Designing a minibinder against a Saccharospirillum DUF4168 protein

This site asks a binder to cover nonpolar side chains on several helices while also accommodating the glutamines, asparagines and arginines around them. Burying the first kind is generally favorable, but the second kind needs hydrogen-bond partners to replace lost water. The target is a DUF4168 domain-containing protein from Saccharospirillum sp., possibly just one domain of it. All structures and binding effects described here are predicted by computation, and none has been measured.

Target sequence: MSHLKWLVTGLTLVVAAALSPAMAEDGAANVDDAQLEQFAAALTDVRDLGNEYSEQIASAESQEEARELQQEAQVEMVAAVEDTGMTVAEYNQIAEQMSQSPELMERVQTMLQ

Starting minibinder, 63 residues: MSEEEKIKKFQELIKKAAEKLIEKGLLSEENKILFFFMMYGIFQNNPDFDEEKFEKIIDKILN

The predicted pose of the binder on its target:
């Protein structure tokens, strides 16, 4: 229950936080299953990296250490997305579409189980 | 305050932090969503994590 709410709430606010030009997209149900599986794999890896790096940043003893860790986290998360075969731009588009489509969100949730 | 309200408020703080980091060149626009998931993961895995602890992390990076 709580991690389902976490995922839904997080993705909704991620779209708001990530706003560049809002895409008035209505094609969320047309996302290819293969591409959605890539997204689900990337999401899992990004989440795991986020947990690891965020704890290290919280424990950092200096601004320089915190900045280096934050930069390393970005590099590692981009690599995780690209290792699935998709670009970060594609990852971002799917994340945005999930925030607007409960159906797409449920498909990803099934894959993350 | 409910768990959902706490999560929403914390996500607003992450959004504001991301905007500041982008302004300083410490986060790219393309990586904003990934940054959000990184910081939200702390909140998910640390029930004692609160607004003050988040602000300290962001302060370490910004200042």
């Amino acid at each position: 229950m709580s991690h389902l709410k976490w995922l839904v709430t997080g993705l909704t606010l991620v779209v708001a936080a990530a706003l560049s030009p809002a895409m008035a997209e209505d094609g969320a149900a047309n996302v290819d299953d293969a591409q959605l599986e890539q997204f689900a794999a990337a999401l899992t890896d990004v989440r795991d990296l986020g947990n690891e790096y965020s704890e290290q940043i919280a424990s950092a003893e200096s601004q320089e250490e915190a900045r280096e860790l934050q930069q390393e986290a970005q590099v590692e998360m981009v690599a995780a997305v690209e290792d699935t075969g998709m670009t970060v731009a594609e990852y971002n588009q799917i994340a945005e579409q999930m925030s607007q489509s409960p159906e797409l969100m449920e498909r990803v949730q099934t894959m993350l189980q | 305050m409910s768990e959902e309200e706490k999560i929403k408020k914390f996500q607003e703080l992450i959004k504001k932090a991301a905007e500041k980091l982008i302004e300083k060149g410490l986060l790219s626009e393309e990586n904003k969503i990934l940054f959000f998931f990184m910081m939200y993961g702390i909140f998910q895995n640390n029930p004692d994590f609160d607004e003050e602890k988040f602000e300290k992390i962001i302060d370490k990076i910004l200042n």

The binder has three helices and meets the target mainly through helix 2, the loop before it and the end of helix 3. Each step edits the incumbent, meaning the best design so far, and is compared with it. Target residues are always labelled as such, and all others are the binder's.

1. K15W changes a helix 1 lysine that only grazes target A16, and L27Q changes a loop leucine resting on target Q74. Predicted binding is about the same, so the starting design stays. W15 lies against target V14, A17 and A18, while Q27 keeps the contact with target Q74. The added nonpolar contact brings no net benefit in this pairing.

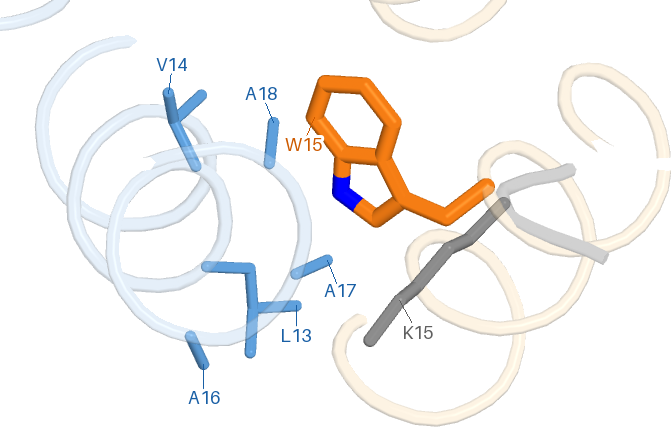
K15W near target V14, A16, A17 and A18, with the old side chain gray, the new one orange and target residues blue. Each close-up shows one of several predicted models, with close polar atoms joined by dashes; the text counts only contacts that most of the models share.

2. L27N shortens the same loop residue on target Q74, while Y40M removes a helix 2 ring that touches target W6. The pair is predicted to impair binding severely and is dropped. The variant cannot be placed reliably on the target. Lost reach at 27 or lost aromatic packing at 40 could be responsible.

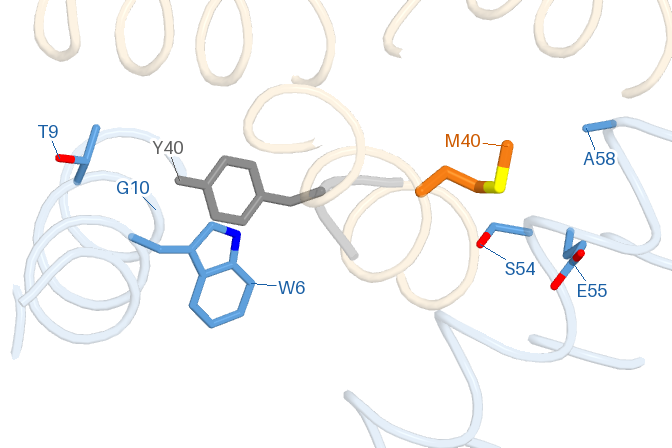
Y40M overlaid on the earlier design's pose, near target W6, T9 and G10.

3. On helix 2, F36M replaces a ring contacting target G10, L13, V14 and A17, and Y40F takes the hydroxyl off the ring beside target W6. Little change in affinity is expected, and neither edit is kept. M36 touches target V14 and A18, and F40 meets target W6, L7 and G10. Both remain hydrophobic, which probably suffices on this nonpolar stretch.

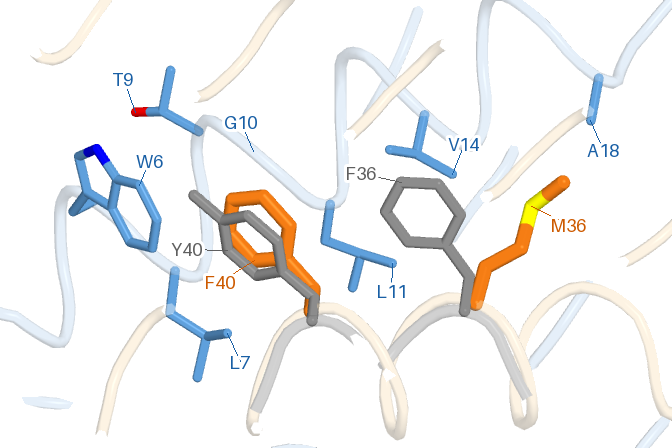
Y40F and F36M with target W6, L7, G10, V14 and A18.

4. E4D alters a helix 1 residue with no lasting target contact, and M38A trims a helix 2 methionine lying against target G50, I57 and M77. Predicted binding is stronger, and this becomes the incumbent. A38 still touches target M77, I42 gains target G50, and the S28 backbone hydrogen-bonds to target Q74, although K24 approaches the like charge of target R67. A smaller residue at 38 may let the helices settle together, but its effect is not separated from that of E4D.

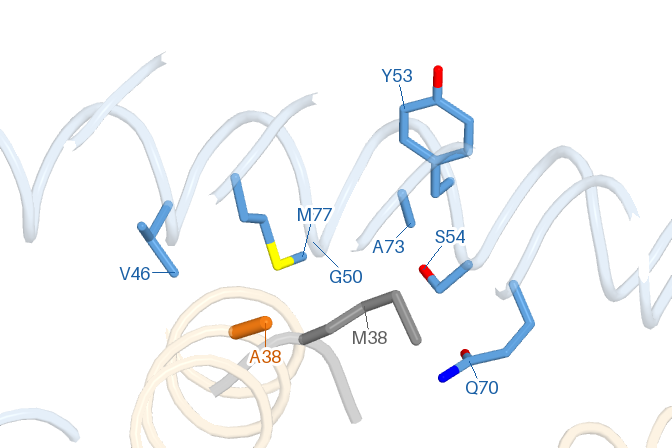
M38A among target V46, G50, S54 and M77.

5. S28T adds a methyl group to the loop serine whose backbone bonds to target Q74. This is expected to reduce affinity sharply, so serine stays. No dependable bound arrangement emerges. Threonine branches next to the backbone and may disfavor the loop shape that presents this hydrogen bond.

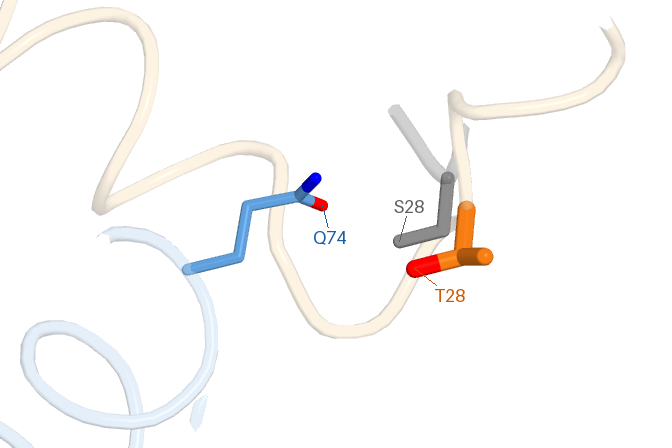
S28T overlaid on the earlier design's pose, beside target Q74.

6. I42H puts a polar ring on helix 2, where isoleucine touches target G50 and N51. Predicted binding hardly moves, and the incumbent stands. H42 hydrogen-bonds to target N51 and touches target S54, while A38 loses target M77. The new bond may only repay the cost of taking polar groups out of water.

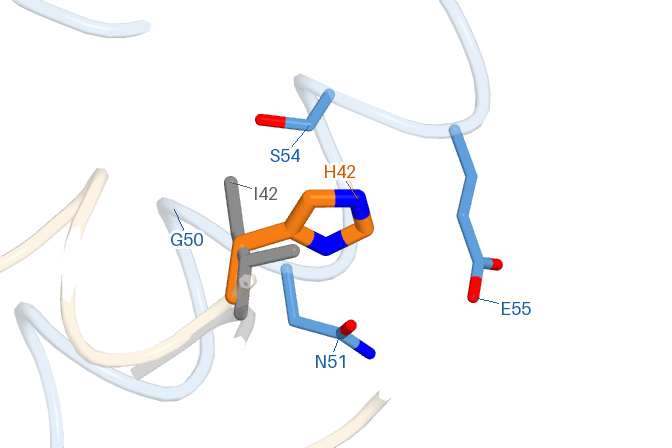
I42H with target G50, N51, S54 and E55.

7. L34V shortens a helix 2 leucine nestled among target V46, M77, V88 and Y91. N63L changes the terminal residue, whose backbone bonds to target Q63. Predicted binding is much weaker, and both edits are discarded. The binder's placement becomes uncertain. Valine plausibly underfills the hydrophobic pocket and favors the helix less, though N63L may contribute.

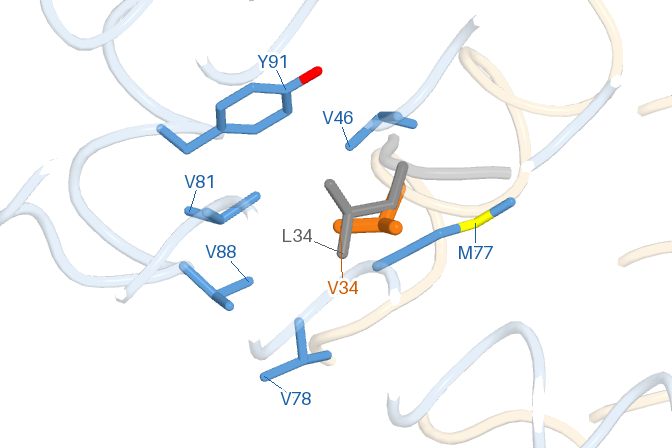
L34V among target V46, M77, V88 and Y91.

8. I57T and I61Y both edit helix 3. I57 contacts target S54, I57 and A58, while I61 contacts target I57, A66 and Q70 and bonds through its backbone to target R67. Together they are predicted to impair binding greatly and are not kept. No trustworthy contacts can be assigned. A smaller polar residue and a bulky ring may each fit this patch poorly.

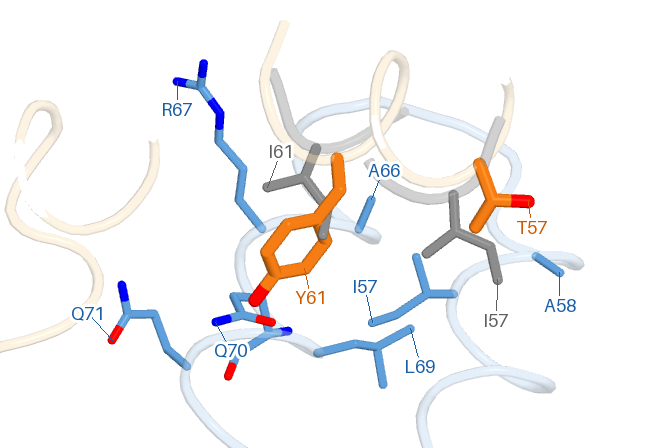
I61Y and I57T overlaid on the earlier design's pose, near target I57, A58, A66 and Q70.

9. A38V enlarges the alanine on target M77, and N63D adds charge to the residue whose backbone bonds to target Q63. Affinity is expected to fall steeply, so the incumbent remains. V38 still touches target M77, but D63 only brushes target Q63 and R67. Backbone bonds from L26 to target Q70 and from S28 to target Q74 disappear. Valine may wedge the helices apart, or aspartate may unsettle the terminus.

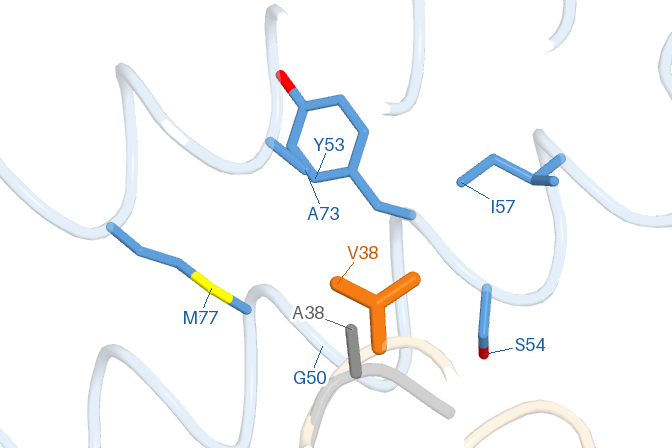
A38V near target G50, Y53, I57 and M77, with the old binder overlaid on the new pose.

10. L26K puts a charge on a loop residue that leans on target R67 and makes backbone bonds to target Q70, Q71 and Q74. I42L reshapes the side chain on target G50 and N51. Predicted binding is far weaker, and the pair is dropped. No reliable complex results. Repulsion between K26 and target R67 is a reasonable guess, but I42L is not tested alone.

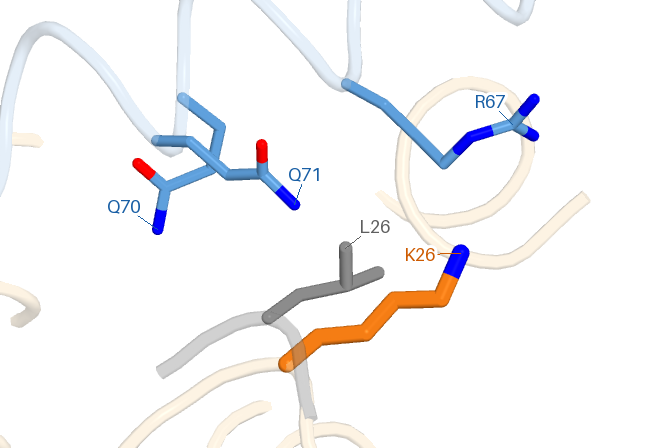
L26K with target R67, Q70 and Q71.

11. L34F and A38F put rings in place of the leucine among target V46, M77, V88 and Y91 and the alanine on target M77. They are expected to reduce affinity greatly and are set aside. F34 gains target V78 and V81 but loses target Y91, and F38 reaches target Y53, S54 and I57. The binder shifts, losing loop contacts with target Q70 and Q74. The added bulk probably pushes the loop out of register.

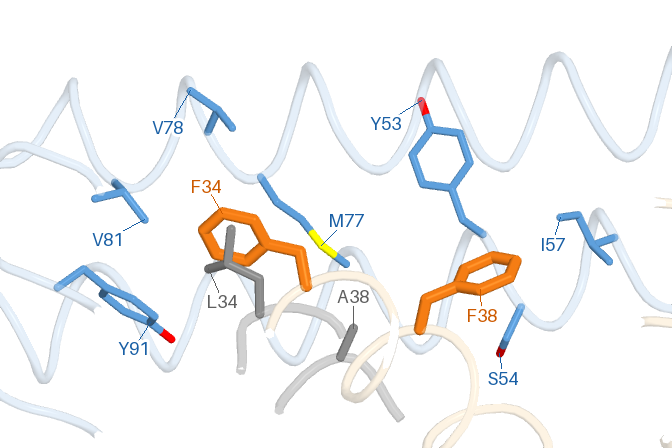
L34F and A38F with target Y53, S54, I57, M77, V78, V81 and Y91.

12. K60L replaces a helix 3 lysine that hydrogen-bonds to the backbone of target A58 and A60. I61E replaces the isoleucine on target I57, A66 and Q70. The prediction is much weaker binding, so neither is carried forward. Where the variant sits is unclear. Leucine cannot make lysine's side-chain bonds, and glutamate is costly to bury, so either could explain the loss.

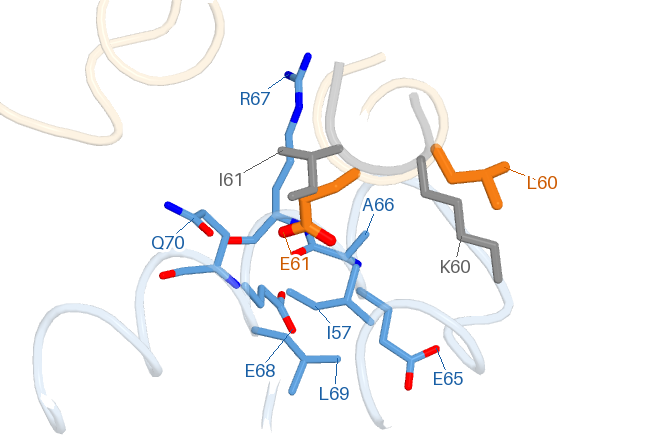
I61E and K60L overlaid on the earlier design's pose, near target I57, A66, R67 and Q70.

13. F36S removes a helix 2 ring that now rests on target V14. Predicted binding is essentially unchanged, and F36 stays. Serine makes no persistent target contact, which suggests that this position contributes little, in line with step 3.

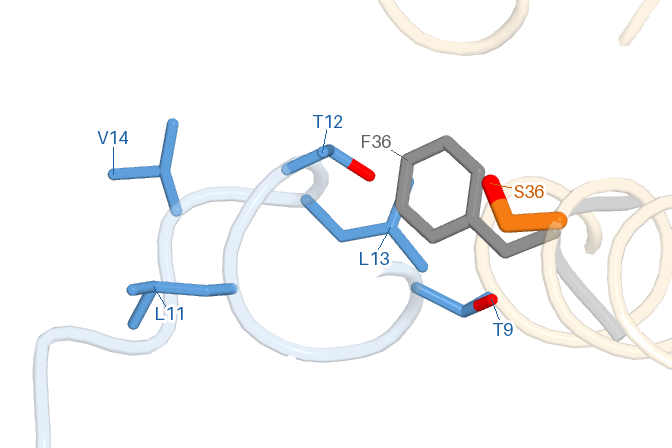
F36S near target T9, L13 and V14.

14. E30D shortens a glutamate early in helix 2 that touches target V88 and bonds through its backbone to target N92. Expected affinity is similar, and the edit is not adopted. D30 loses the packing but retains the hydrogen bond, so side-chain length seems to matter little here.

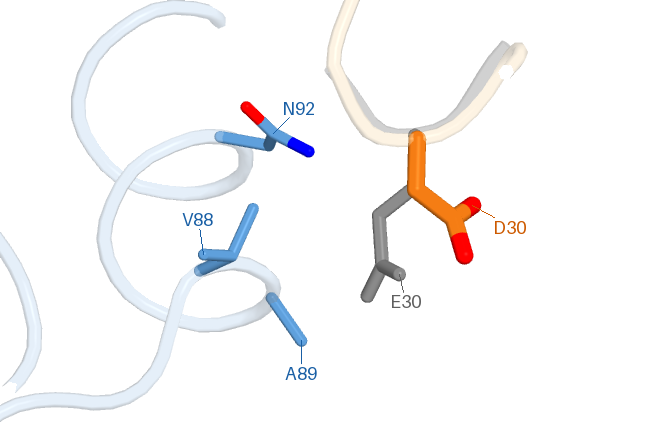
E30D with target V88, A89 and N92.

15. L27F enlarges the loop leucine on target Q74, and N45K changes a helix 2 asparagine that skims target R47. These edits are predicted to impair binding badly and are dropped. The bound geometry is unresolved. The ring may crowd the loop, or the lysine may repel target R47.

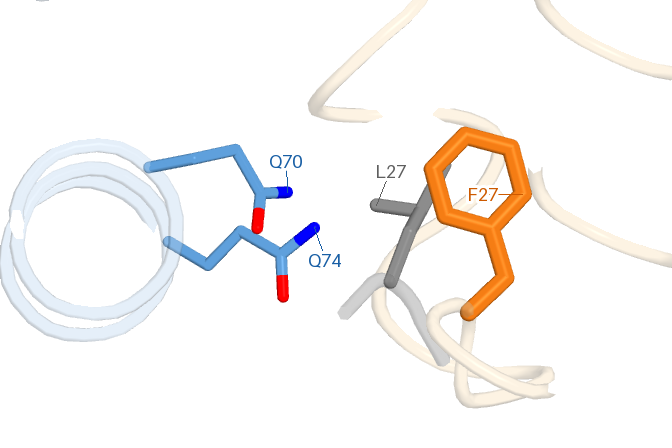
L27F beside target Q70 and Q74.

16. F37L replaces a helix 2 ring seated among target L11, L43, Y91 and A95. The edit is expected to enhance affinity and joins the incumbent. L37 keeps target L11, L43 and Y91. Elsewhere K15 meets target A17, N45 meets target R47 and K53 forms a salt bridge with target E55, while L34 loses target M77. Leucine likely fits this hydrophobic pocket with less crowding.

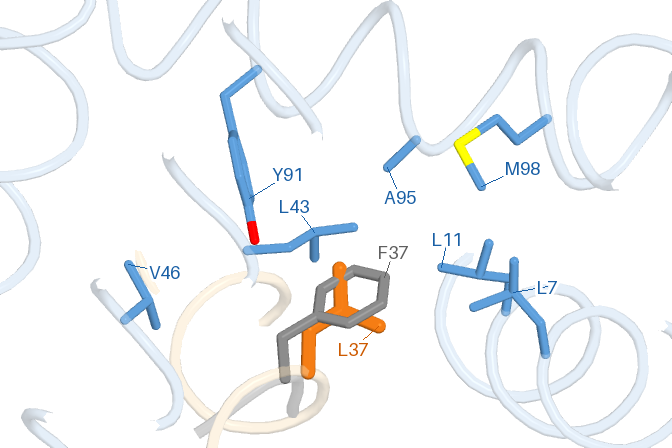
F37L among target L11, L43, Y91 and A95.

17. K32Y and M39Y place tyrosines on helix 2, where lysine touches target A18 and methionine touches target G50. The pair is predicted to improve binding, and both are kept. Y32 only grazes target V14 and A17, and Y39 rests on target S54. I33 gains target Y91 and A95, and L34 regains target M77. The K53 salt bridge goes, as do the N46 bond to target N51 and the I57 contact with target A58. Helix 2 may be seated better, though neither tyrosine can be credited alone.

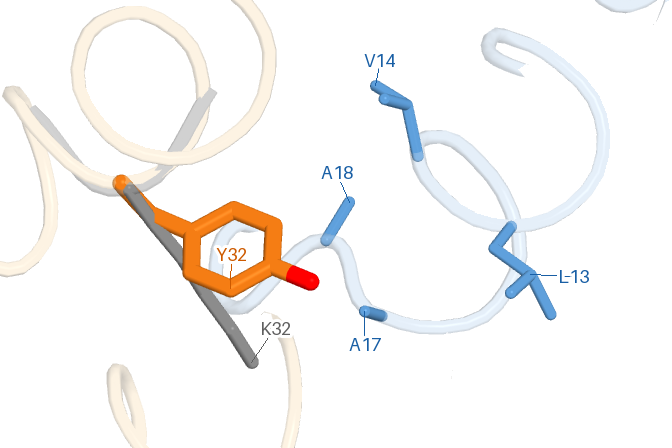
K32Y near target L13, V14, A17 and A18.

The best design overall carries E4D, K32Y, F37L, A at position 38 from M38A, and M39Y. Its predicted binding is much stronger than that of the starting design, and its interface is modelled with confidence.

Final sequence: MSEDEKIKKFQELIKKAAEKLIEKGLLSEENYILFFLAYYGIFQNNPDFDEEKFEKIIDKILN

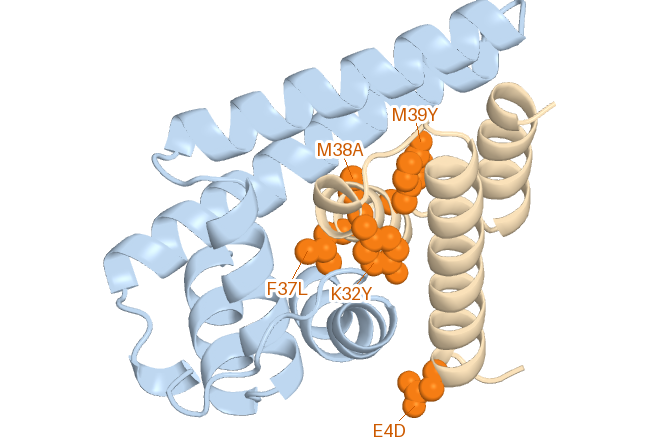
The whole final complex, with the target pale blue, the binder pale orange and side chains that differ from the start as orange spheres.

The predictions favor a hydrophobic face on helix 2 with carefully sized side chains: leucine at 34 among target V46, M77, V88 and Y91, leucine at 37 against target L11 and L43, and alanine at 38 on target M77. Of the retained edits, only F37L is tested alone. Tyrosines at 32 and 39 are favored as a pair, and a ring at 40 beside target W6 appears worth keeping. Positions 30, 36 and 42 tolerate the single edits tried.

Around that face, the predictions favor keeping L26, L27 and S28, a loop whose backbone bonds to target Q70 and Q74. They also favor nonpolar I57 and I61 against target I57, with K60 donating hydrogen bonds to the target backbone. The clearest thing to avoid is threonine at 28. Paired edits also caution, less directly, against resizing 34, enlarging 38, making 57 or 61 polar, and adding lysine near target R47 or R67. New contacts alone do not ensure stronger predicted binding, especially when they come at the expense of the loop's hydrogen bonds.